# Fitting a minibinder to a Thiomicrorhabdus peptidylprolyl isomerase

How can a small protein cover greasy side chains, satisfy exposed backbone and accommodate acidic residues all at once? That is the problem posed by this site on a peptidylprolyl isomerase from Thiomicrorhabdus. Our 66-residue binder meets it with an N-terminal loop, three strands and a helix.

Target sequence: MTINRPVSVVEHLLVEHNSHIEIEFQLVLLDGTIVESTQKGETLHFTLGDGTFLPKLEEMLIGLEQGTTAKFTLLPEQAFGLSDPNNIHTMVRQEFPEELALQEGFVIGFETPTGEEVLGTVQKISEHSVLVDFNHPLADKTIIFTATIKALTPRRLSEN

Starting binder: MPLRPRVLEPEPLDPDGNVYFFKLVYPDYIIFLVLDRRTGRTYIFLFPRRRKNAEERMRRRYEELR

Predicted complex (target, then binder):
Amino acid sequence: MTINRPVSVVEHLLVEHNSHIEIEFQLVLLDGTIVESTQKGETLHFTLGDGTFLPKLEEMLIGLEQGTTAKFTLLPEQAFGLSDPNNIHTMVRQEFPEELALQEGFVIGFETPTGEEVLGTVQKISEHSVLVDFNHPLADKTIIFTATIKALTPRRLSEN
Amino acid sequence: MPLRPRVLEPEPLDPDGNVYFFKLVYPDYIIFLVLDRRTGRTYIFLFPRRRKNAEERMRRRYEELR
């Protein structure tokens, strides 16, 4: 007669490449400005690598357990980059439509000659010129990324 | 021939023309940049390229934060 006690094995599922997950998340600046988040009661459901979430942020989730809340501080070099003073340009005041309200700190959209759309922040307005900062709008910003793994489905081999 | 940017027109977000936005498309994400000229505040909303209804989500987020 075999006396057998069941051994409870709790498998700790980890986020891996191609995991199916549901998360609550928040991206905020140091001053508390929310850049993107799930709303209250909302989760974002996706498979890592499917384009639903930001690839750089997905990489930070790898290795987390279900139920984990993790908080990451991304320095500008790890986020959207540093400001480059060479991206600050003087433009002729007449190139701005008169009906466009110009004010220091305003962000205006521009099109480059190659057809790229870029944002520029007005730094200074003079009689004949406007100093415009064309750096990425999140350049030099430290980002706080907080994520909670609400649900995690085990990775499976699906060889089709 | 010299290369220079040209100004794009912003889109109004409110009926009175005090709040407006720009949409900027990057390889992996979209940024909406909202400027409330009454307060001088800038709101930045970032959505993955494949997120549907990004503009509608941006409008709702702005209303929650304003």

Every structure and binding outcome here comes from computation, and none from measurement. Each mutant is made from the best design so far, the incumbent, and judged against it. Substitutions are always in the binder and arrive in groups, so the reasons offered are inferences.

## The strands and the N-terminal loop

A colleague thinks L3V+L24F+L65F will be predicted to bind more poorly than the starting design. Do you agree? Binder Leu24, on the first strand, rests against target Val118 and Leu119, while Leu3 and Leu65 only graze target Pro113 and Ile34, respectively.

Prediction: your colleague is right, by a wide margin. The mutant finds no reliable placement, leaving no new contacts to inspect. A rigid ring may fit poorly where Leu24 sat.

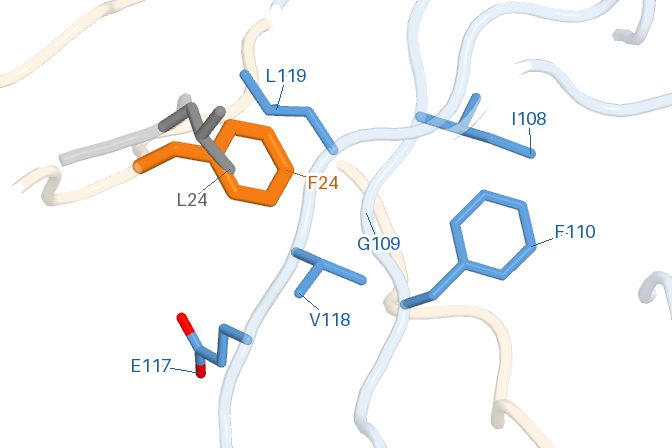
L24F near target Val118 and Leu119, with the old side chain gray, the new one orange and target residues blue. Dashes in these pictures mark polar contacts in a single prediction; the text goes by what most predictions agree on, which may be fewer bonds.

V7Y+L8H+I44Y: keep or toss? Binder Val7 touches target Phe96, Pro97 and Phe110. Leu8 pairs its backbone with target Gly109 and lies along the stretch to Glu111, plus Glu117. Ile44, on the third strand, meets target Leu138.

Prediction: keep; binding improves, and this becomes the incumbent. Tyr7 meets target Leu100 and Ile108, His8 has no lasting partner, and Tyr44 reaches target Leu29 as well as Leu138. The loop shifts, with binder Arg6 now pairing with target Gly109. Broader nonpolar coverage may explain the gain.

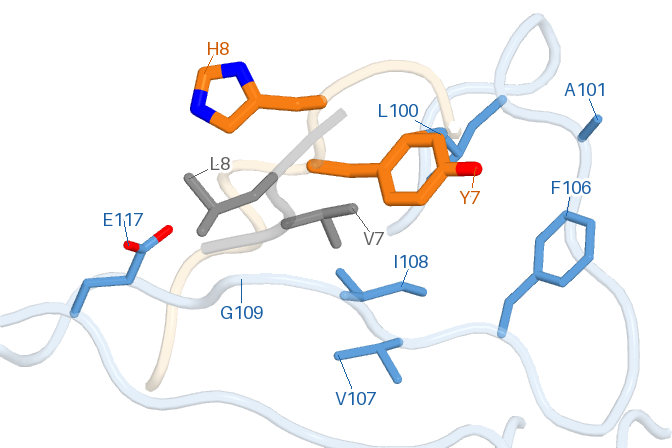
V7Y and L8H near target Leu100, Ile108 and Gly109.

## The third strand and its neighbors

Consider M1Y+Y44V+L46V. Does it raise, lower or preserve predicted binding? Binder Met1 touches target Pro113, Tyr44 covers target Leu29 and Leu138, and Leu46 sits among target Val35, Leu54 and Phe80.

Prediction: it lowers binding sharply, and no convincing complex emerges. Two short valines probably leave this hydrophobic surface underfilled.

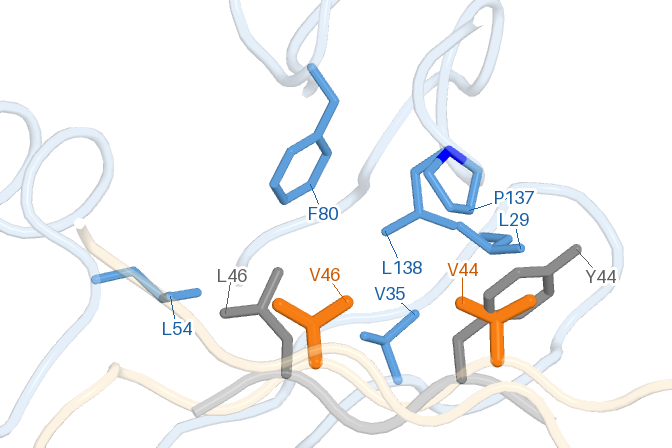
L46V and Y44V near target Leu54, Phe80 and Leu138.

What is your verdict on P5A+Y44V+L46I: a help, a hindrance or neither? Binder Pro5 nestles against target Glu95, Phe96 and Phe110, while Tyr44 and Leu46 hold the contacts just described.

Prediction: a serious hindrance, again without a dependable pose. Isoleucine matches leucine in size but branches nearer the backbone, so shape may matter, although the other substitutions could explain the loss.

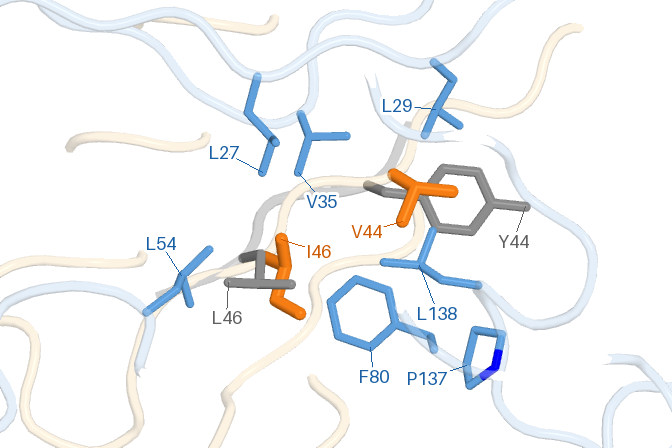
L46I and Y44V near target Val35, Phe80 and Leu138.

Is your colleague right that Y7V+F22Y+Y44F weakens modelled binding? Binder Tyr7 touches target Leu100 and Ile108, Phe22 lies against target Phe106 and Val107, and Tyr44 spans target Leu29 and Leu138.

Prediction: yes, binding weakens. Val7 moves to target Pro97 and Glu99. Tyr22 hydrogen-bonds to the backbone of target Val107 but leaves Phe106, and Phe44 trades target Leu29 for Thr33 and Val35. The new hydrogen bond apparently does not repay the rearranged packing.

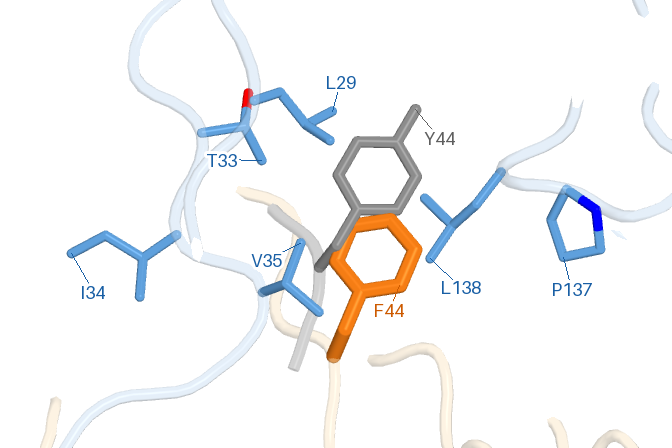
Y44F near target Leu29, Thr33, Val35 and Leu138.

## The loop along the target's exposed backbone

Would you keep or toss R6L+Y7V+R37A? Binder Arg6 pairs its backbone with target Gly109 and forms a salt bridge with Glu111. Tyr7 still meets target Leu100 and Ile108, and Arg37 touches target Gln103.

Prediction: keep; binding strengthens, and we have a new incumbent. Leu6 preserves the backbone bond and lies across target Gly109, Phe110, Glu111 and Glu117. Val7 meets target Pro97, Glu99 and Leu100, while Ala37 only skims Gln103. Leucine's packing may outweigh the lost salt bridge, especially as binder Arg4 also engages target Glu111. Y7V has now appeared in both a loss and a gain, so beware of judging a substitution by its company.

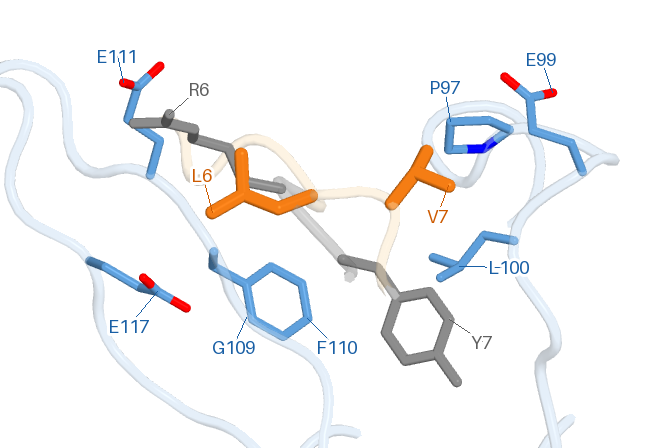
R6L and Y7V near target Pro97, Gly109, Phe110 and Glu111.

Does P5A+P10F+L46I raise, lower or preserve computed binding? Binder Pro5 meets target Glu95, Phe96 and Phe110, and Pro10 touches target Ala101 and Phe106. Leu46 makes a backbone hydrogen bond with target Val35 and contacts Leu54 and Phe80.

Prediction: it lowers binding greatly. Phe10 adds target Leu100 and Ile108, but Ala5 loses Glu95, and Ile46 keeps its neighbors without the backbone bond. Removing two prolines may also loosen the loop, making it costlier to order.

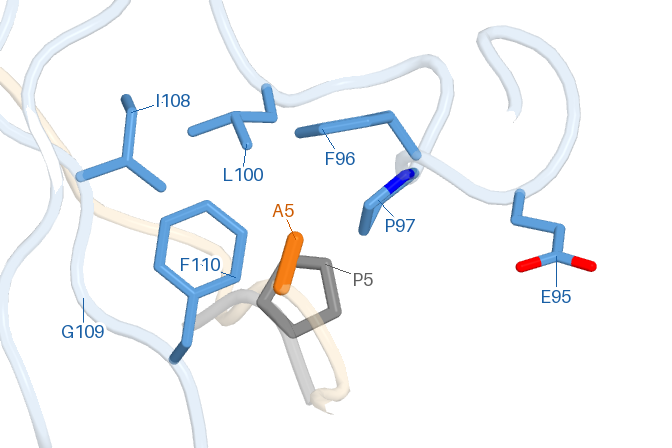
P5A near target Glu95, Phe96 and Phe110.

Is R4D+L33Y+F45W a help, a hindrance or neither? Binder Arg4 holds target Glu111 through both a backbone bond and a salt bridge. Leu33 lightly brushes target Gly105, Val107 and Pro137, as Phe45 does Val35.

Prediction: a major hindrance. Tyr33 gains a hydrogen bond to the backbone of target Gly105, and Trp45 settles against Val35. Asp4 retains the backbone bond but replaces attraction to target Glu111 with likely repulsion.

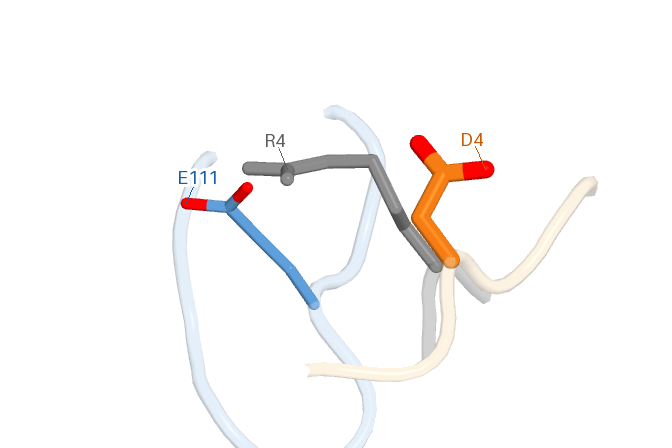
R4D beside target Glu111.

Your colleague suspects that R4Y+F22A+R51E will be predicted to bind more poorly. What do you think? Binder Arg4 and Arg51 form salt bridges with target Glu111 and Glu36, respectively, and Phe22 covers target Phe106 and Val107.

Prediction: your colleague is right. Tyr4 keeps only the backbone bond, Ala22 touches only target Val107, and Glu51 has no stable partner. Binder Arg57 switches from target Glu42 to Glu36. Stripping positive charge from an acidic interface is a plausible cause.

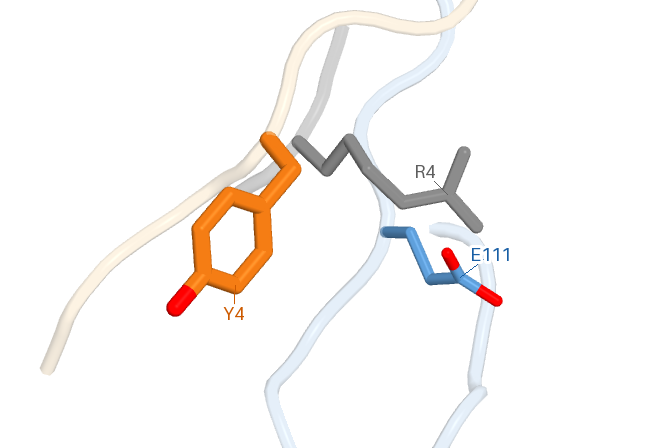
R4Y beside target Glu111.

## Across the binder's sheet

L46M+P48L+R60E: worth keeping or not? Binder Leu46 engages target Val35, Leu54 and Phe80, Pro48 rests on target Thr52 and Phe53, and Arg60 just reaches target Gln39.

Prediction: toss it; binding falls steeply, with no trustworthy arrangement. Flexible methionine and the loss of a rigid proline may spoil the third strand's fit.

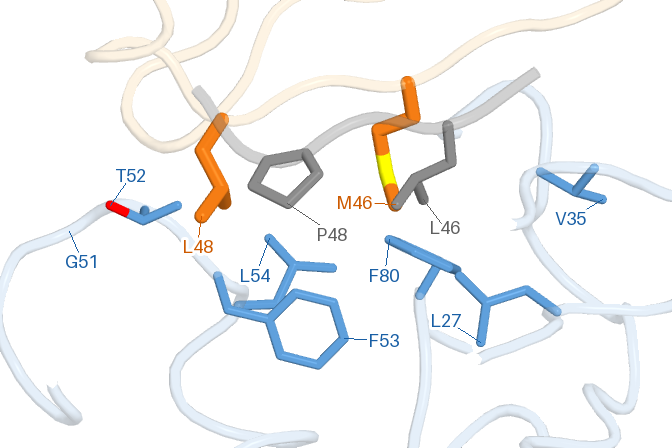
L46M and P48L near target Thr52, Phe53, Leu54 and Phe80.

Consider L33S+L35F+E64M. Does predicted binding rise, fall or hold? On the binder's second strand, Leu33 grazes target Gly105, Val107 and Pro137, and Leu35 touches Gly105 and Phe106. Glu64, on the helix, skims target Gln39.

Prediction: it falls a long way. Phe35 adds target Glu104, while Ser33 and Met64 make only glancing contact with target Val107 and Gln39. These small differences do not explain so large a loss.

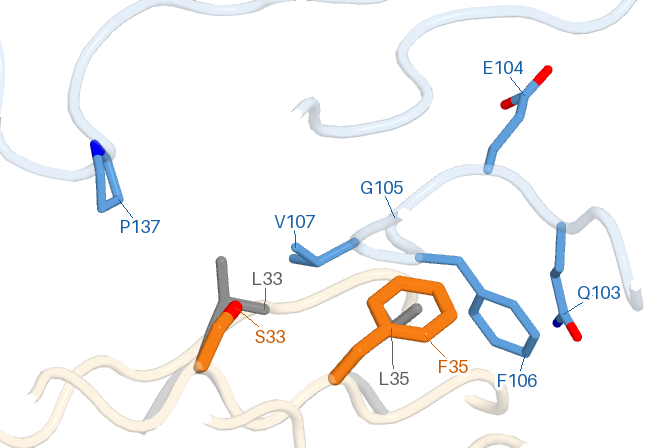
L35F and L33S near target Glu104, Phe106 and Val107.

How would you judge Y44Q+L46I+R60K: helpful, harmful or neutral? Binder Tyr44 now covers target Leu29, Pro137 and Leu138. Leu46 keeps its place by target Val35, Leu54 and Phe80, and Arg60 brushes target Gln39.

Prediction: very harmful, and the binder cannot be placed with confidence. Polar glutamine seems a poor substitute for a ring here, though L46I also recurs, having so far accompanied only large losses.

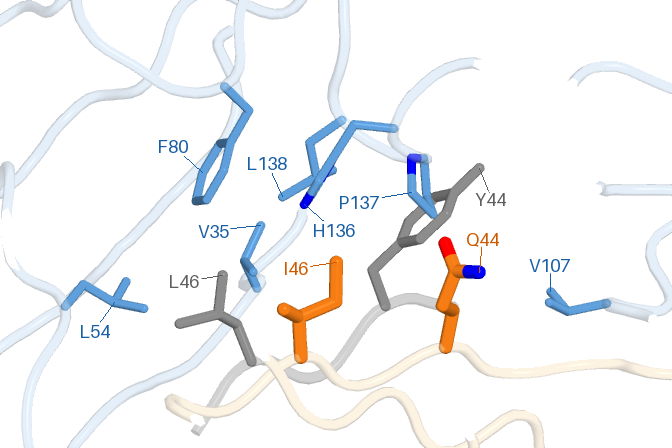
L46I and Y44Q near target Phe80, Pro137 and Leu138.

Is H8R+F22S+L33H predicted to bind more poorly, as your colleague believes? Binder His8 makes faint contact with target Leu100, Gly109 and Glu117. Phe22 lies against target Phe106 and Val107, and Leu33 grazes target Gly105, Val107 and Pro137.

Prediction: no, it is expected to bind more strongly and becomes the incumbent. Arg8 forms a salt bridge with target Glu117, and Ser22 and His33 both touch Val107. Binder Glu9 gains contact with target Leu100 and a hydrogen bond to the backbone of Ala101. The new charge pair and a better-seated loop are plausible contributors.

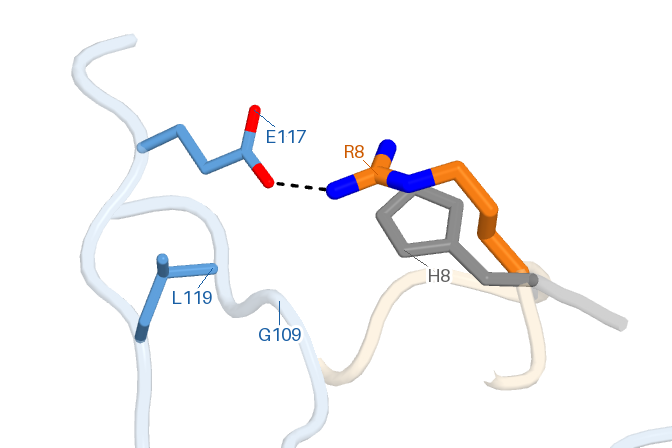
H8R near target Gly109, Glu117 and Leu119.

## The loop, sheet and helix together

Should we keep or toss P5I+F45Y+L65A? Binder Pro5 fits against target Glu95, Phe96, Pro97 and Phe110, while Phe45 and Leu65 only skim target Val35 and Ile34.

Prediction: toss; binding worsens. Ile5 keeps all of proline's partners, Tyr45 stays peripheral, and Ala65 loses touch. Binder Leu3 lets go of target Phe110, and Val7 of Pro97 and Glu99, suggesting that proline helps position its neighbors.

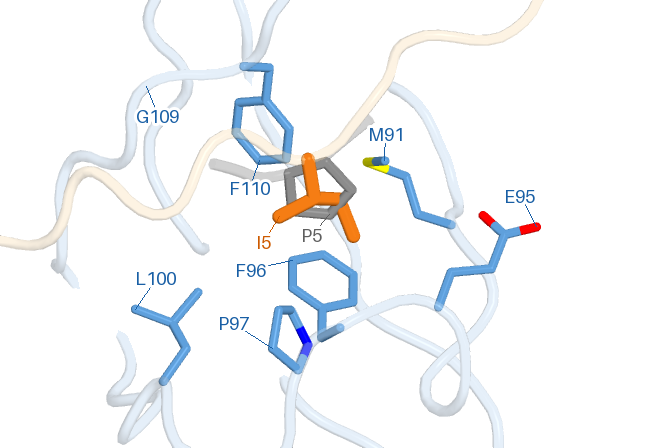
P5I near target Phe96, Pro97 and Phe110.

Does L24V+T42D+R57E raise modelled binding, lower it or leave it alone? Binder Leu24 spans target Val107, Leu119 and Pro137, Thr42 grazes target Thr33, and Arg57 forms a salt bridge with target Glu42.

Prediction: it lowers binding substantially. Val24 reaches only target Leu119, Asp42 remains marginal, and Glu57 finds no steady partner. Reduced packing and reversed charge probably both cost something.

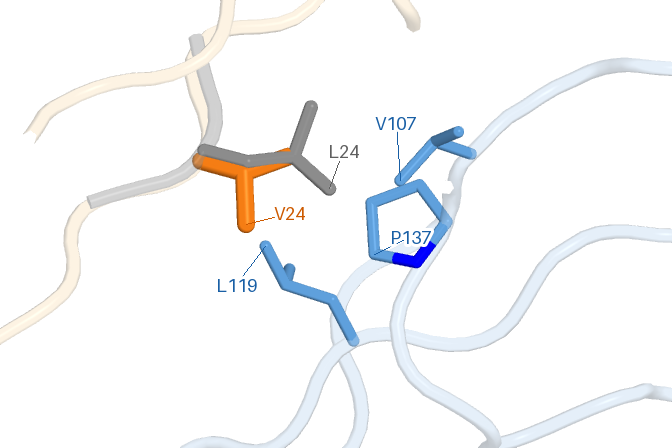
L24V near target Val107, Leu119 and Pro137.

Your verdict on L3K+E9D+L46E: help, hindrance or neither? Binder Leu3 lies among target Phe110, Thr112 and Phe134. Glu9 touches target Leu100 and bonds to the backbone of Ala101, while Leu46 pairs with target Val35 and contacts Leu54 and Phe80.

Prediction: a severe hindrance, with no credible docking. Putting charges into two hydrophobic patches probably means shedding water without finding a compensating partner.

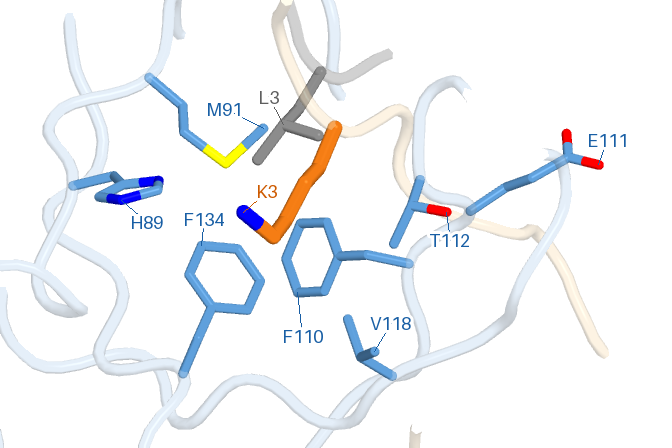
L3K near target Phe110, Thr112 and Phe134.

Your colleague expects weaker computed binding from L6I+H33Y+E64V. Do you? Binder Leu6 pairs its backbone with target Gly109 and touches Phe110 and Glu117. His33 meets target Val107, and Glu64 hydrogen-bonds to target Gln39.

Prediction: yes, binding is weaker. Tyr33 bonds to the backbone of target Gly105, but Val64 loses its hydrogen bond. Ile6 turns toward target Phe96, Pro97 and Ile108, and binder Val7 takes over the pairing with Gly109. Binder Leu3 loses its hydrophobic patch, so a slipped loop register is a likely cause.

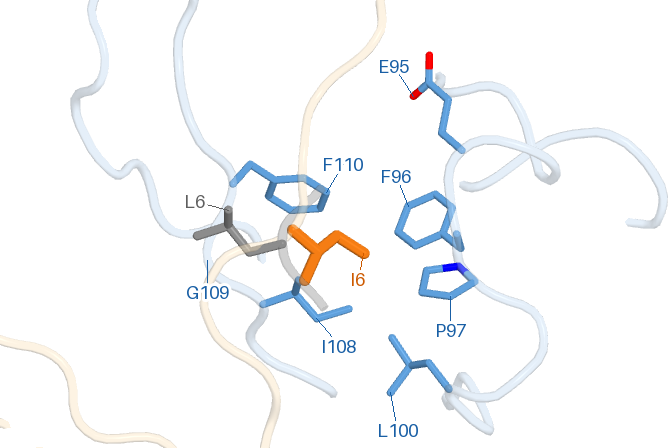
L6I near target Phe96, Pro97, Ile108 and Phe110.

## What the target asks of a binder

The overall best design is the incumbent established by H8R+F22S+L33H. It differs from the start by R6L+L8R+F22S+L33H+R37A+I44Y, has a confidently modelled interface and is predicted to bind far better.

Final binder: MPLRPLVREPEPLDPDGNVYFSKLVYPDYIIFHVLDARTGRTYYFLFPRRRKNAEERMRRRYEELR

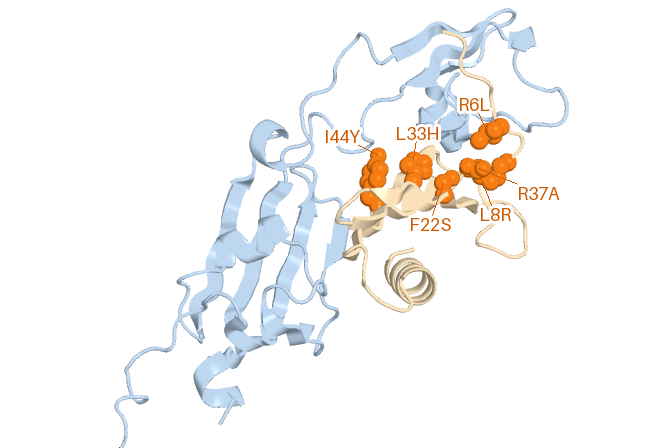
The whole final complex, with the target pale blue, the binder pale orange and side chains that differ from the start as orange spheres.

The predictions favor a binder loop held in register along target Gly109 to Glu111 by backbone bonds from Arg4 and Leu6. Binder Leu3 and Pro5 supply nonpolar surfaces for the phenylalanines nearby. Arginines at binder positions 4 and 8 suit target Glu111 and Glu117, as Arg57 and Arg61 suit the patch around target Glu36 and Glu42.

On the binder's sheet, they favor Leu24 against target Val107, Leu119 and Pro137, Tyr44 over target Pro137 and Leu138, and Leu46 against target Leu54 and Phe80. Every mutant that replaces Leu46 is predicted to bind far worse, although none changes it alone. Binder position 22 can be small and polar.

The predictions argue against acids facing the target's glutamates, charges in its hydrophobic patches, loss of binder Pro5, and swapping the key leucines for valine or isoleucine.